User: The target is a DUF4363 family protein from Bacillaceae.

Target sequence: MLKRLFQIMVIMSLITGCSATKETKETFHDQLSQLELSVNTGDWKQAKEQVKKIKKQYDRDLWKMQLLGEDNVYDMIPTSINQLKAAVKTQNRDEIIKQMETIKSYLSAIFGNQNK

Starting binder sequence: DAIELIRIVARYYAELRRLLRRARRSGDDDDYRTARRAVLRFRRRLYEAASDLLNSGQGVDPAVVREIVAVAEIALERLRRQVSRALRERRRRQ

Expert: The structures and binding outcomes discussed here are all computer predictions, not measurements.

User: Describe the change in predicted affinity resulting from Tyr47Lys, in the binder's second helix.

Expert: Predicted affinity holds steady. An aromatic ring gives way to a flexible, positively charged chain, but neither version has a reliable placement on the target, so there are no contacts to compare. The starting design remains the parent.

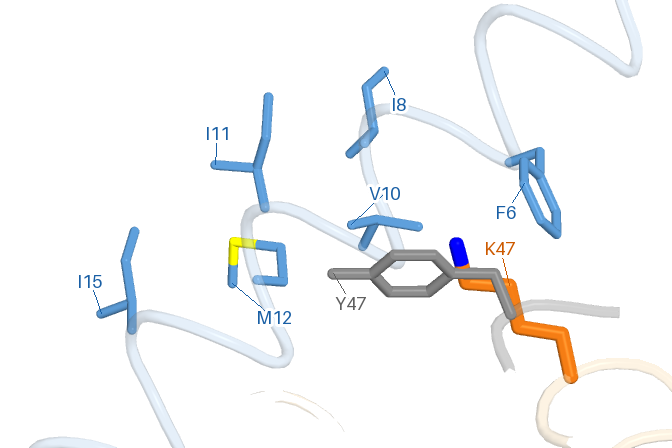
Tyr47Lys with target Phe6, Val10 and Met12, showing the old side chain in gray, the new one in orange and target residues in blue. Dashes in these pictures mark polar contacts in a single prediction; the description keeps to bonds found in a majority of the models.

User: Is the Gln82Ile candidate a stronger or weaker binder than the parent?

Expert: Neither; it is predicted to be about on par. Making this polar position in the third helix hydrophobic leaves the binding arrangement just as uncertain, and the replacement is not kept.

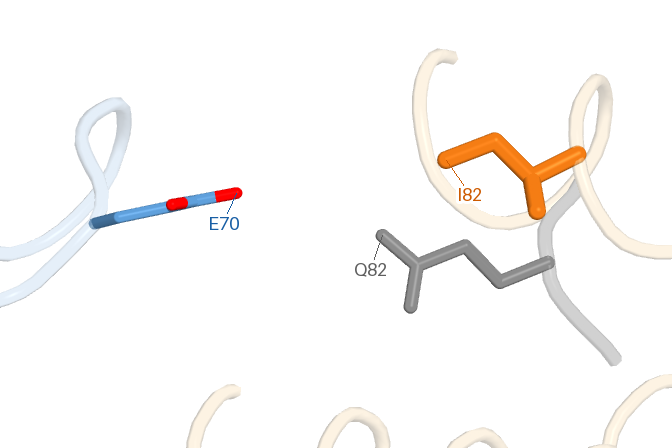
Gln82Ile with target Glu70.

User: Should Ile68Gly go into the affinity-maturation round?

Expert: No; it is predicted to undermine binding. Neither version docks reliably, so contacts cannot explain the drop. Glycine removes a hydrophobic side chain and tends to loosen helices, either of which might hurt the third helix.

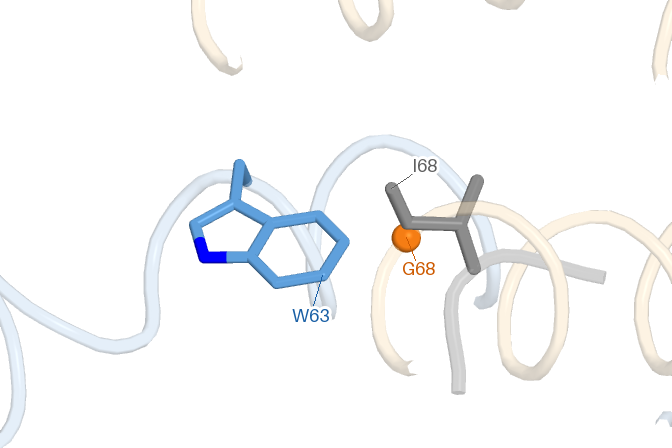
Ile68Gly with target Trp63.

User: Val9Met, Tyr47Asn, Ala72Val and Arg78Tyr together: good idea or bad idea for binding?

Expert: Bad idea; predicted binding drops. The replacements span all three helices, and the binder still has no settled position on the target. None can be singled out as the cause, and all are discarded.

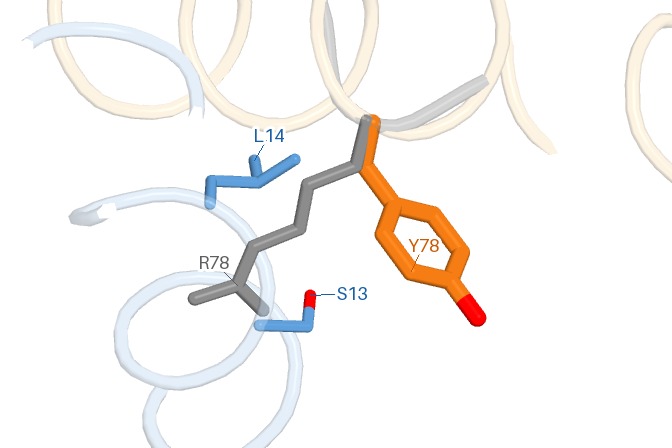
Arg78Tyr with target Ser13 and Leu14, the old binder laid onto the new pose.

User: How does combining Val9Ile, Glu67Arg, Glu73Asn and Ile74Leu change affinity for the target?

Expert: It probably lowers it, according to the model. Two hydrophobic swaps are conservative, while the other two make the third helix more positive. With no trustworthy docking on either side of the comparison, the cause is unclear. The parent stays.

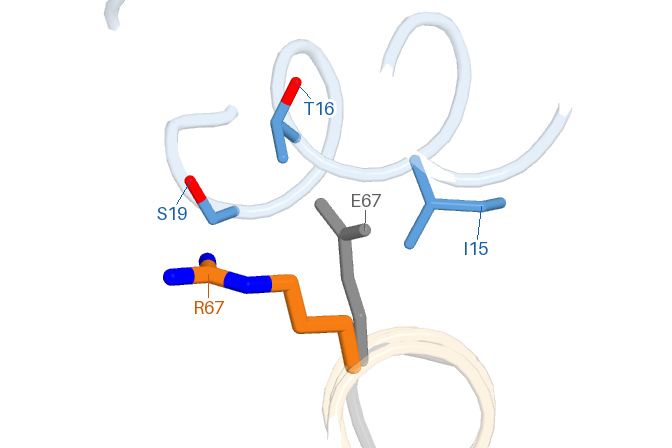
Glu67Arg with target Ile15, Thr16 and Ser19, the old binder laid onto the new pose.

User: Up, down, or flat: binding after Arg66Ala?

Expert: Up, in the prediction. The binder now takes a defined position on the target, although Ala66, in the third helix, makes no consistent contact itself. Removing a long, charged side chain may let this helix approach the target, and alanine also suits helices. This candidate becomes the parent.

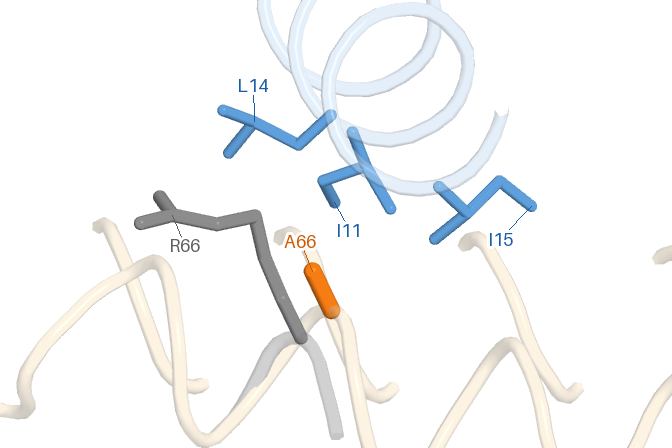
Arg66Ala with target Ile11, Leu14 and Ile15.

User: Describe the change in predicted affinity resulting from Ser51Arg.

Expert: Predicted affinity falls. Ser51, in the second helix, has no lasting contact with the target, whereas arginine reaches target Phe6. Arginine can lie favorably against an aromatic ring, but the added contact brings no net benefit here, and Ser51 stays.

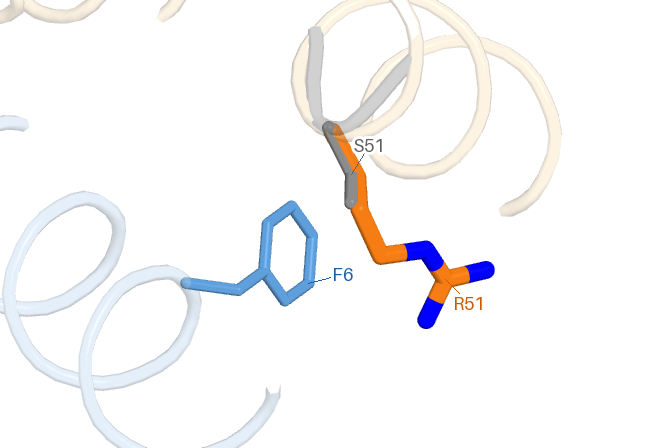
Ser51Arg with target Phe6, the old binder laid onto the new pose.

User: Is a candidate with Ile68Gln, Val69Trp, Ala70Tyr and Arg78Thr stronger or weaker than the parent?

Expert: Much weaker, as modelled, and it loses its defined position. In the parent, Ile68 rests against target Trp63, and Arg78 hydrogen-bonds to the backbone of target Leu68 and Ile110. Glutamine is more polar than isoleucine, threonine lacks arginine's reach, and two large rings arrive where there was no regular contact. Any of these third-helix changes could be responsible, and none is kept.

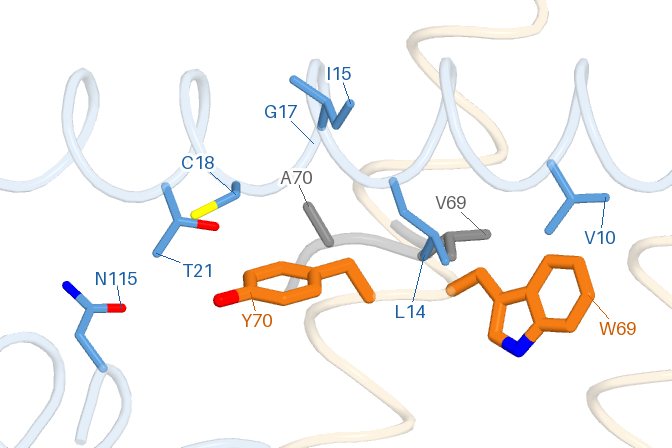
Ala70Tyr and Val69Trp with target Val10, Leu14, Gly17 and Thr21.

User: Should Tyr47Leu go into the affinity-maturation round?

Expert: No; it seems to weaken predicted binding. Tyr47 has no stable target contact in the parent. Leucine gains one with target Phe6, but binder Ile68 loses its contact with target Trp63. That looks like a poor trade, suggesting that the tryptophan is the more valuable partner.

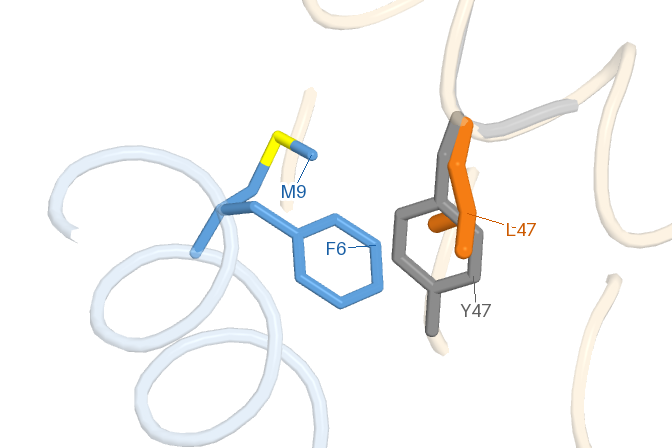
Tyr47Leu with target Phe6 and Met9, the old binder laid onto the new pose.

User: Asn55Arg: good idea or bad idea for binding?

Expert: Bad idea; computed affinity goes down. Neither residue at this second-helix position engages the target consistently, so the contacts do not explain the loss. Asn55 stays.

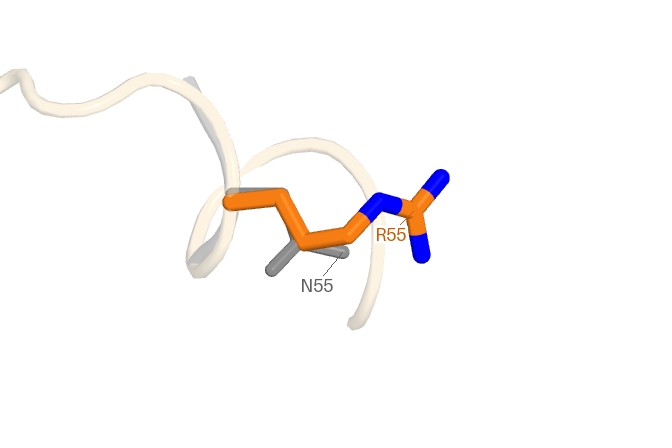
Asn55Arg, the old binder laid onto the new pose, with no target residue close enough to draw.

User: How does Tyr13Lys change affinity for the target?

Expert: It probably raises it, the model suggests. Tyr13, in the first helix, leans against target Leu67. Lysine preserves that contact and adds hydrogen bonds to the backbone of target Gln66 and Gly69. Here a target helix ends in a loop, and the exposed carbonyl oxygens typical of such a spot plausibly suit a positive amino group.

Binder Arg17 also gains a salt bridge with target Glu70, while binder Ala75 loses contact with target Leu67. This candidate is the new parent.

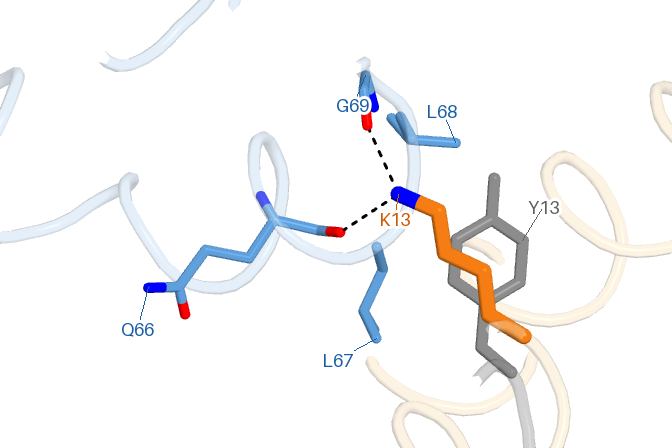
Tyr13Lys with target Gln66, Leu67, Leu68 and Gly69.

User: Up, down, or flat: binding after Val9Ala, Ala10Lys, Ile74Gln and Val83Ala?

Expert: Up, by prediction. In the first helix, Ala9 retains valine's contact with target Leu67. Ala10 only grazes that leucine, whereas Lys10 lies against both it and target Gln66, hydrogen-bonding to the glutamine. In the third helix, Gln74 keeps isoleucine's contacts with target Thr21 and Leu68 and adds a hydrogen bond to the threonine. Position 83 stays clear of the interface.

Binder Lys13 also gains a backbone hydrogen bond to target Leu67, and binder Ala75 now meets target Leu67 and Leu68. Adding polar bonds while preserving packing is a plausible explanation, though no single replacement can take the credit. All four enter the parent.

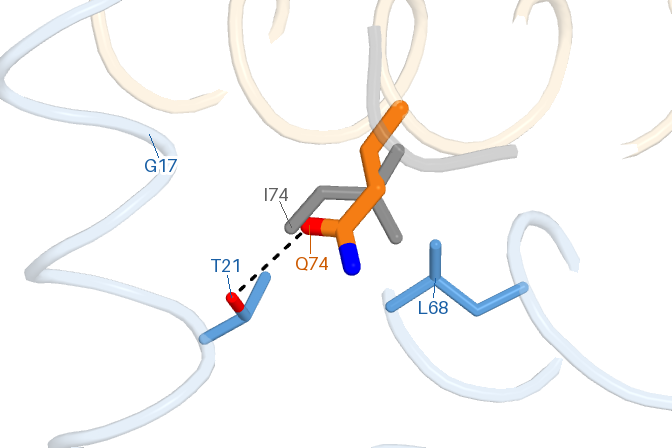
Ile74Gln with target Gly17, Thr21 and Leu68.

User: Describe the change in predicted affinity resulting from Ile6Leu, Glu48Lys, Glu73Met and Arg78Tyr.

Expert: Predicted affinity falls. Leu6, in the first helix, keeps contact with target Trp63 and adds Leu67, while position 48 remains uninvolved. Met73 gives up glutamate's contact with target Leu14. Tyr78 lies against target Asn113 and Gln114, without arginine's hydrogen bonds to the backbone of target Leu68 and Ile110.

Binder Ala9, Lys10 and Lys13 each lose an interaction with target Leu67 as well. These losses seem to outweigh the new contacts, including binder Arg17 packing against target Glu70 and binder Gln74 against target Gln114. The parent stays.

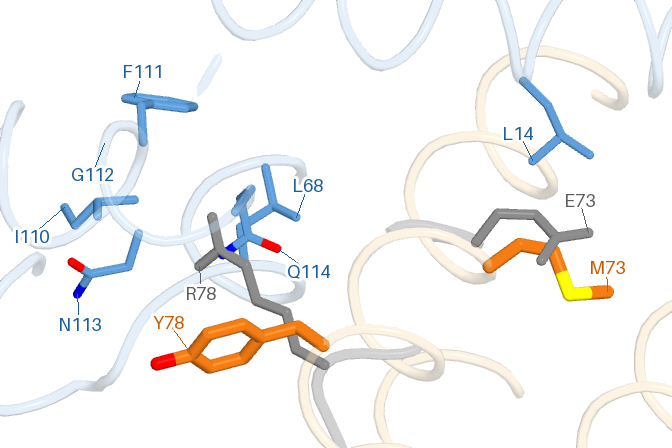
Arg78Tyr and Glu73Met with target Leu14, Leu68, Ile110, Asn113 and Gln114.

User: Is the candidate carrying Ile6Tyr, Tyr47Phe, Glu48Leu and Val71Ala stronger or weaker than the parent?

Expert: Far weaker, in the model. Val71, in the third helix, nestles among target Trp63, Lys64, Leu67 and Leu68, whereas alanine only brushes that patch. Tyr6 keeps target Trp63, adds Leu67 and hydrogen-bonds to Gln66, but binder Lys10 loses its hold on that glutamine and binder Ala9 loses target Leu67.

Phe47 trades faint contacts with target Val10 and Leu14 for packing against target Met12 and Ile15, and Leu48 makes none. A hollowed-out center and a disturbed first helix could both contribute. The set is dropped.

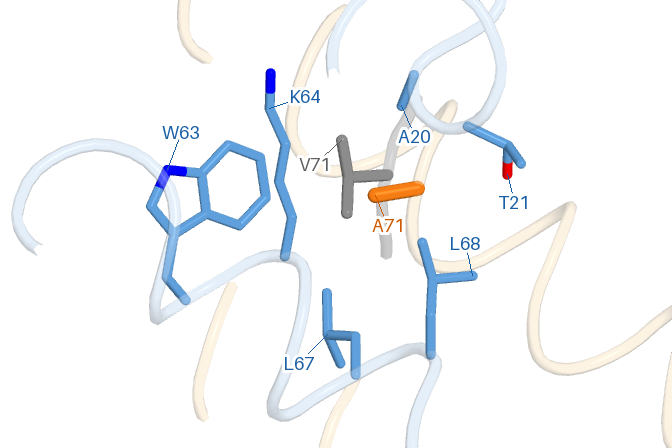
Val71Ala with target Trp63, Lys64, Leu67 and Leu68.

User: Should Glu77Asp go into the affinity-maturation round?

Expert: Optional; predicted binding seems unaffected. The replacement shortens a third-helix side chain while keeping its charge, and neither version holds onto the target. The parent keeps Glu77.

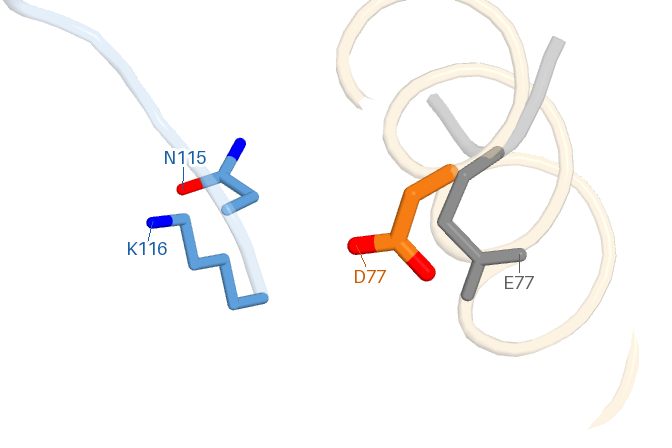
Glu77Asp with target Asn115 and Lys116.

User: Glu48Pro, Ile68Leu, Ala72Leu and Arg81Pro: good idea or bad idea for binding?

Expert: Bad idea; predicted binding drops sharply. Leu68 of the binder still meets target Trp63, but positions 72 and 81 lose their light contacts with target Leu67 and Lys116, respectively. Position 48 has none either way.

The binder shifts, and its Ile6, Ala9 and Lys10 lose interactions with target Trp63, Leu67 and Gln66. Binder Arg21 instead pairs with target Asp71, and binder Arg24 bonds to the backbone of target Leu67 and Gly69. Prolines within the second and third helices could distort the fold, although their effect is not isolated. Nothing is carried forward.

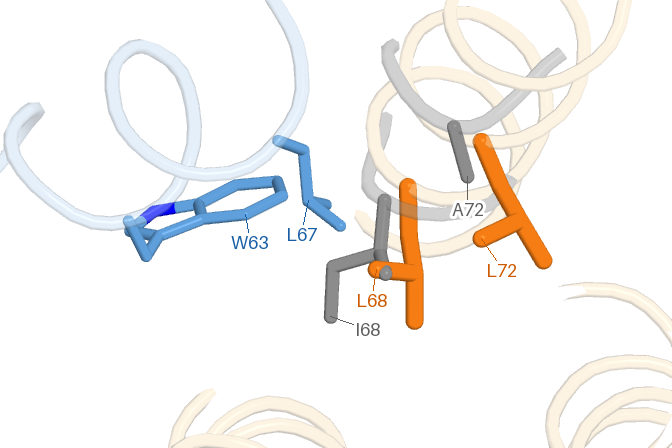
Ile68Leu and Ala72Leu with target Trp63 and Leu67.

User: How do Lys10Ala, Lys13Arg, Val69Glu and Glu89Arg together change affinity for the target?

Expert: They probably lower it, going by the prediction. Ala10 forfeits lysine's hydrogen bond to target Gln66 and only skims target Leu67. Arg13 still bonds to the backbone of target Leu67 and Gly69, but misses Gln66. Glu69 picks up a faint contact with target Ser13, and position 89 has none.

The binder shifts, bringing its Arg43, Arg44 and Tyr47 against target Val10, Phe6 and Met9, while its Ala75 loses target Leu68. Giving up both bonds to target Gln66 may be part of the cost. The parent is unchanged.

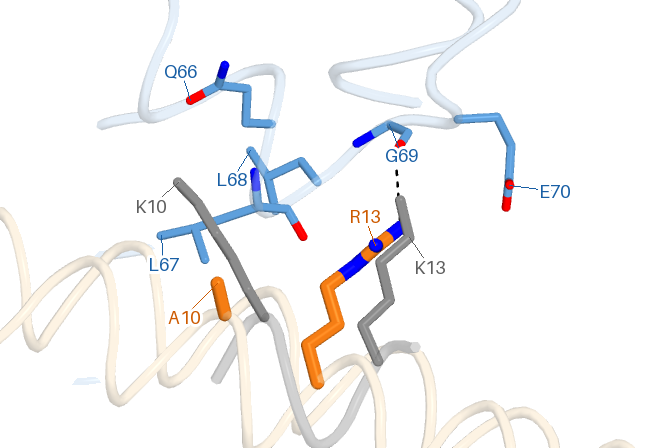
Lys13Arg and Lys10Ala with target Gln66, Leu67, Gly69 and Glu70.

User: Up, down, or flat: binding after Glu67Pro?

Expert: Flat, as computed. Binder Glu67 lies against target Trp63 and Lys64 and forms a salt bridge with the lysine, while proline retains only a glancing contact with the tryptophan. The bridge therefore appears dispensable. Proline may be tolerated because this position is early in the third helix, where its missing backbone hydrogen matters less. Glu67 stays.

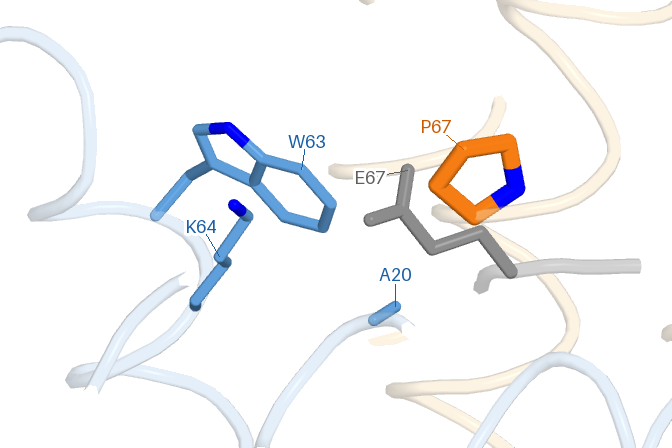
Glu67Pro with target Ala20, Trp63 and Lys64.

User: Describe the change in predicted affinity resulting from Val71Ala alone.

Expert: Predicted affinity falls. Of valine's contacts with target Trp63, Lys64, Leu67 and Leu68, alanine keeps only the tryptophan, and binder Ala75 loses target Leu68 too. Removing two methyl groups likely leaves this hydrophobic patch underfilled. The drop is smaller than in the earlier combination containing Val71Ala, suggesting that the other replacements added to that loss. Val71 stays.

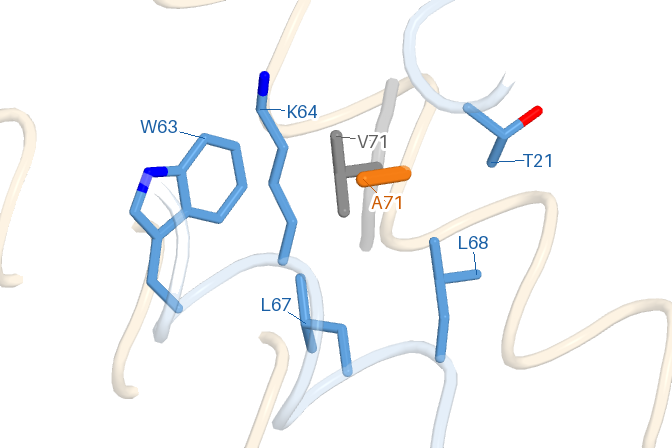
Val71Ala with target Trp63, Lys64, Leu67 and Leu68.

User: Which design comes out best overall?

Expert: The one carrying Val9Ala, Ala10Lys, Tyr13Lys, Arg66Ala, Ile74Gln and Val83Ala. It is predicted to bind far better than the starting design, with a well-defined interface.

Final binder sequence: DAIELIRIAKRYKAELRRLLRRARRSGDDDDYRTARRAVLRFRRRLYEAASDLLNSGQGVDPAVVAEIVAVAEQALERLRRQASRALRERRRRQ

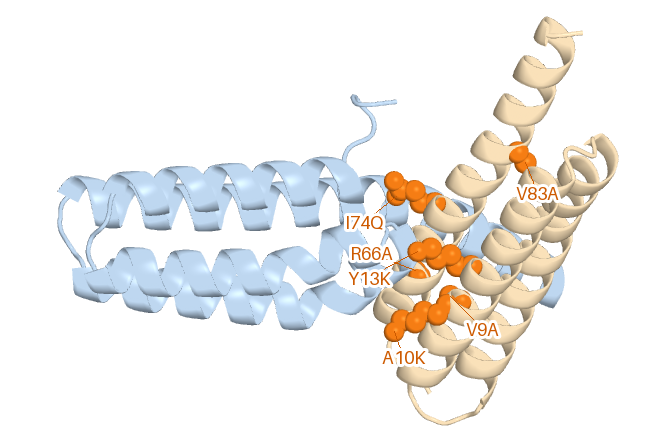
The whole final complex, with the target in pale blue, the binder in pale orange and the side chains that differ from the start as orange spheres.

User: What does this target want from a binder?

Expert: The predictions favor covering target Trp63, Leu67 and Leu68 with the binder's first and third helices. Binder position 71 does better with valine than alanine, supported by hydrophobic Ile6 and Ile68 against the tryptophan and small Ala9 and Ala75 against the leucines. At binder position 66, which ends up against target Ser13, alanine is preferred to arginine.

Around that center, they favor long side chains that both pack and hydrogen-bond. Binder Lys13 reaches the backbone of target Gln66, Leu67 and Gly69, and has the clearest individual support. Binder Lys10 bonds to target Gln66, Gln74 to target Thr21, and Arg78 to the backbone of target Leu68 and Ile110, though these three are only varied in combinations. Binder Arg17 pairs with target Glu70 and binder Glu73 rests against target Leu14, while binder Glu67's salt bridge seems optional.

The predictions argue against shrinking Val71, putting glycine at binder position 68, or gaining second-helix contacts with target Phe6 at the expense of the central patch. Combinations that place prolines within helices, crowd the third helix with large rings, or remove the hydrogen bonds of Lys10 or Arg78 also fare worse.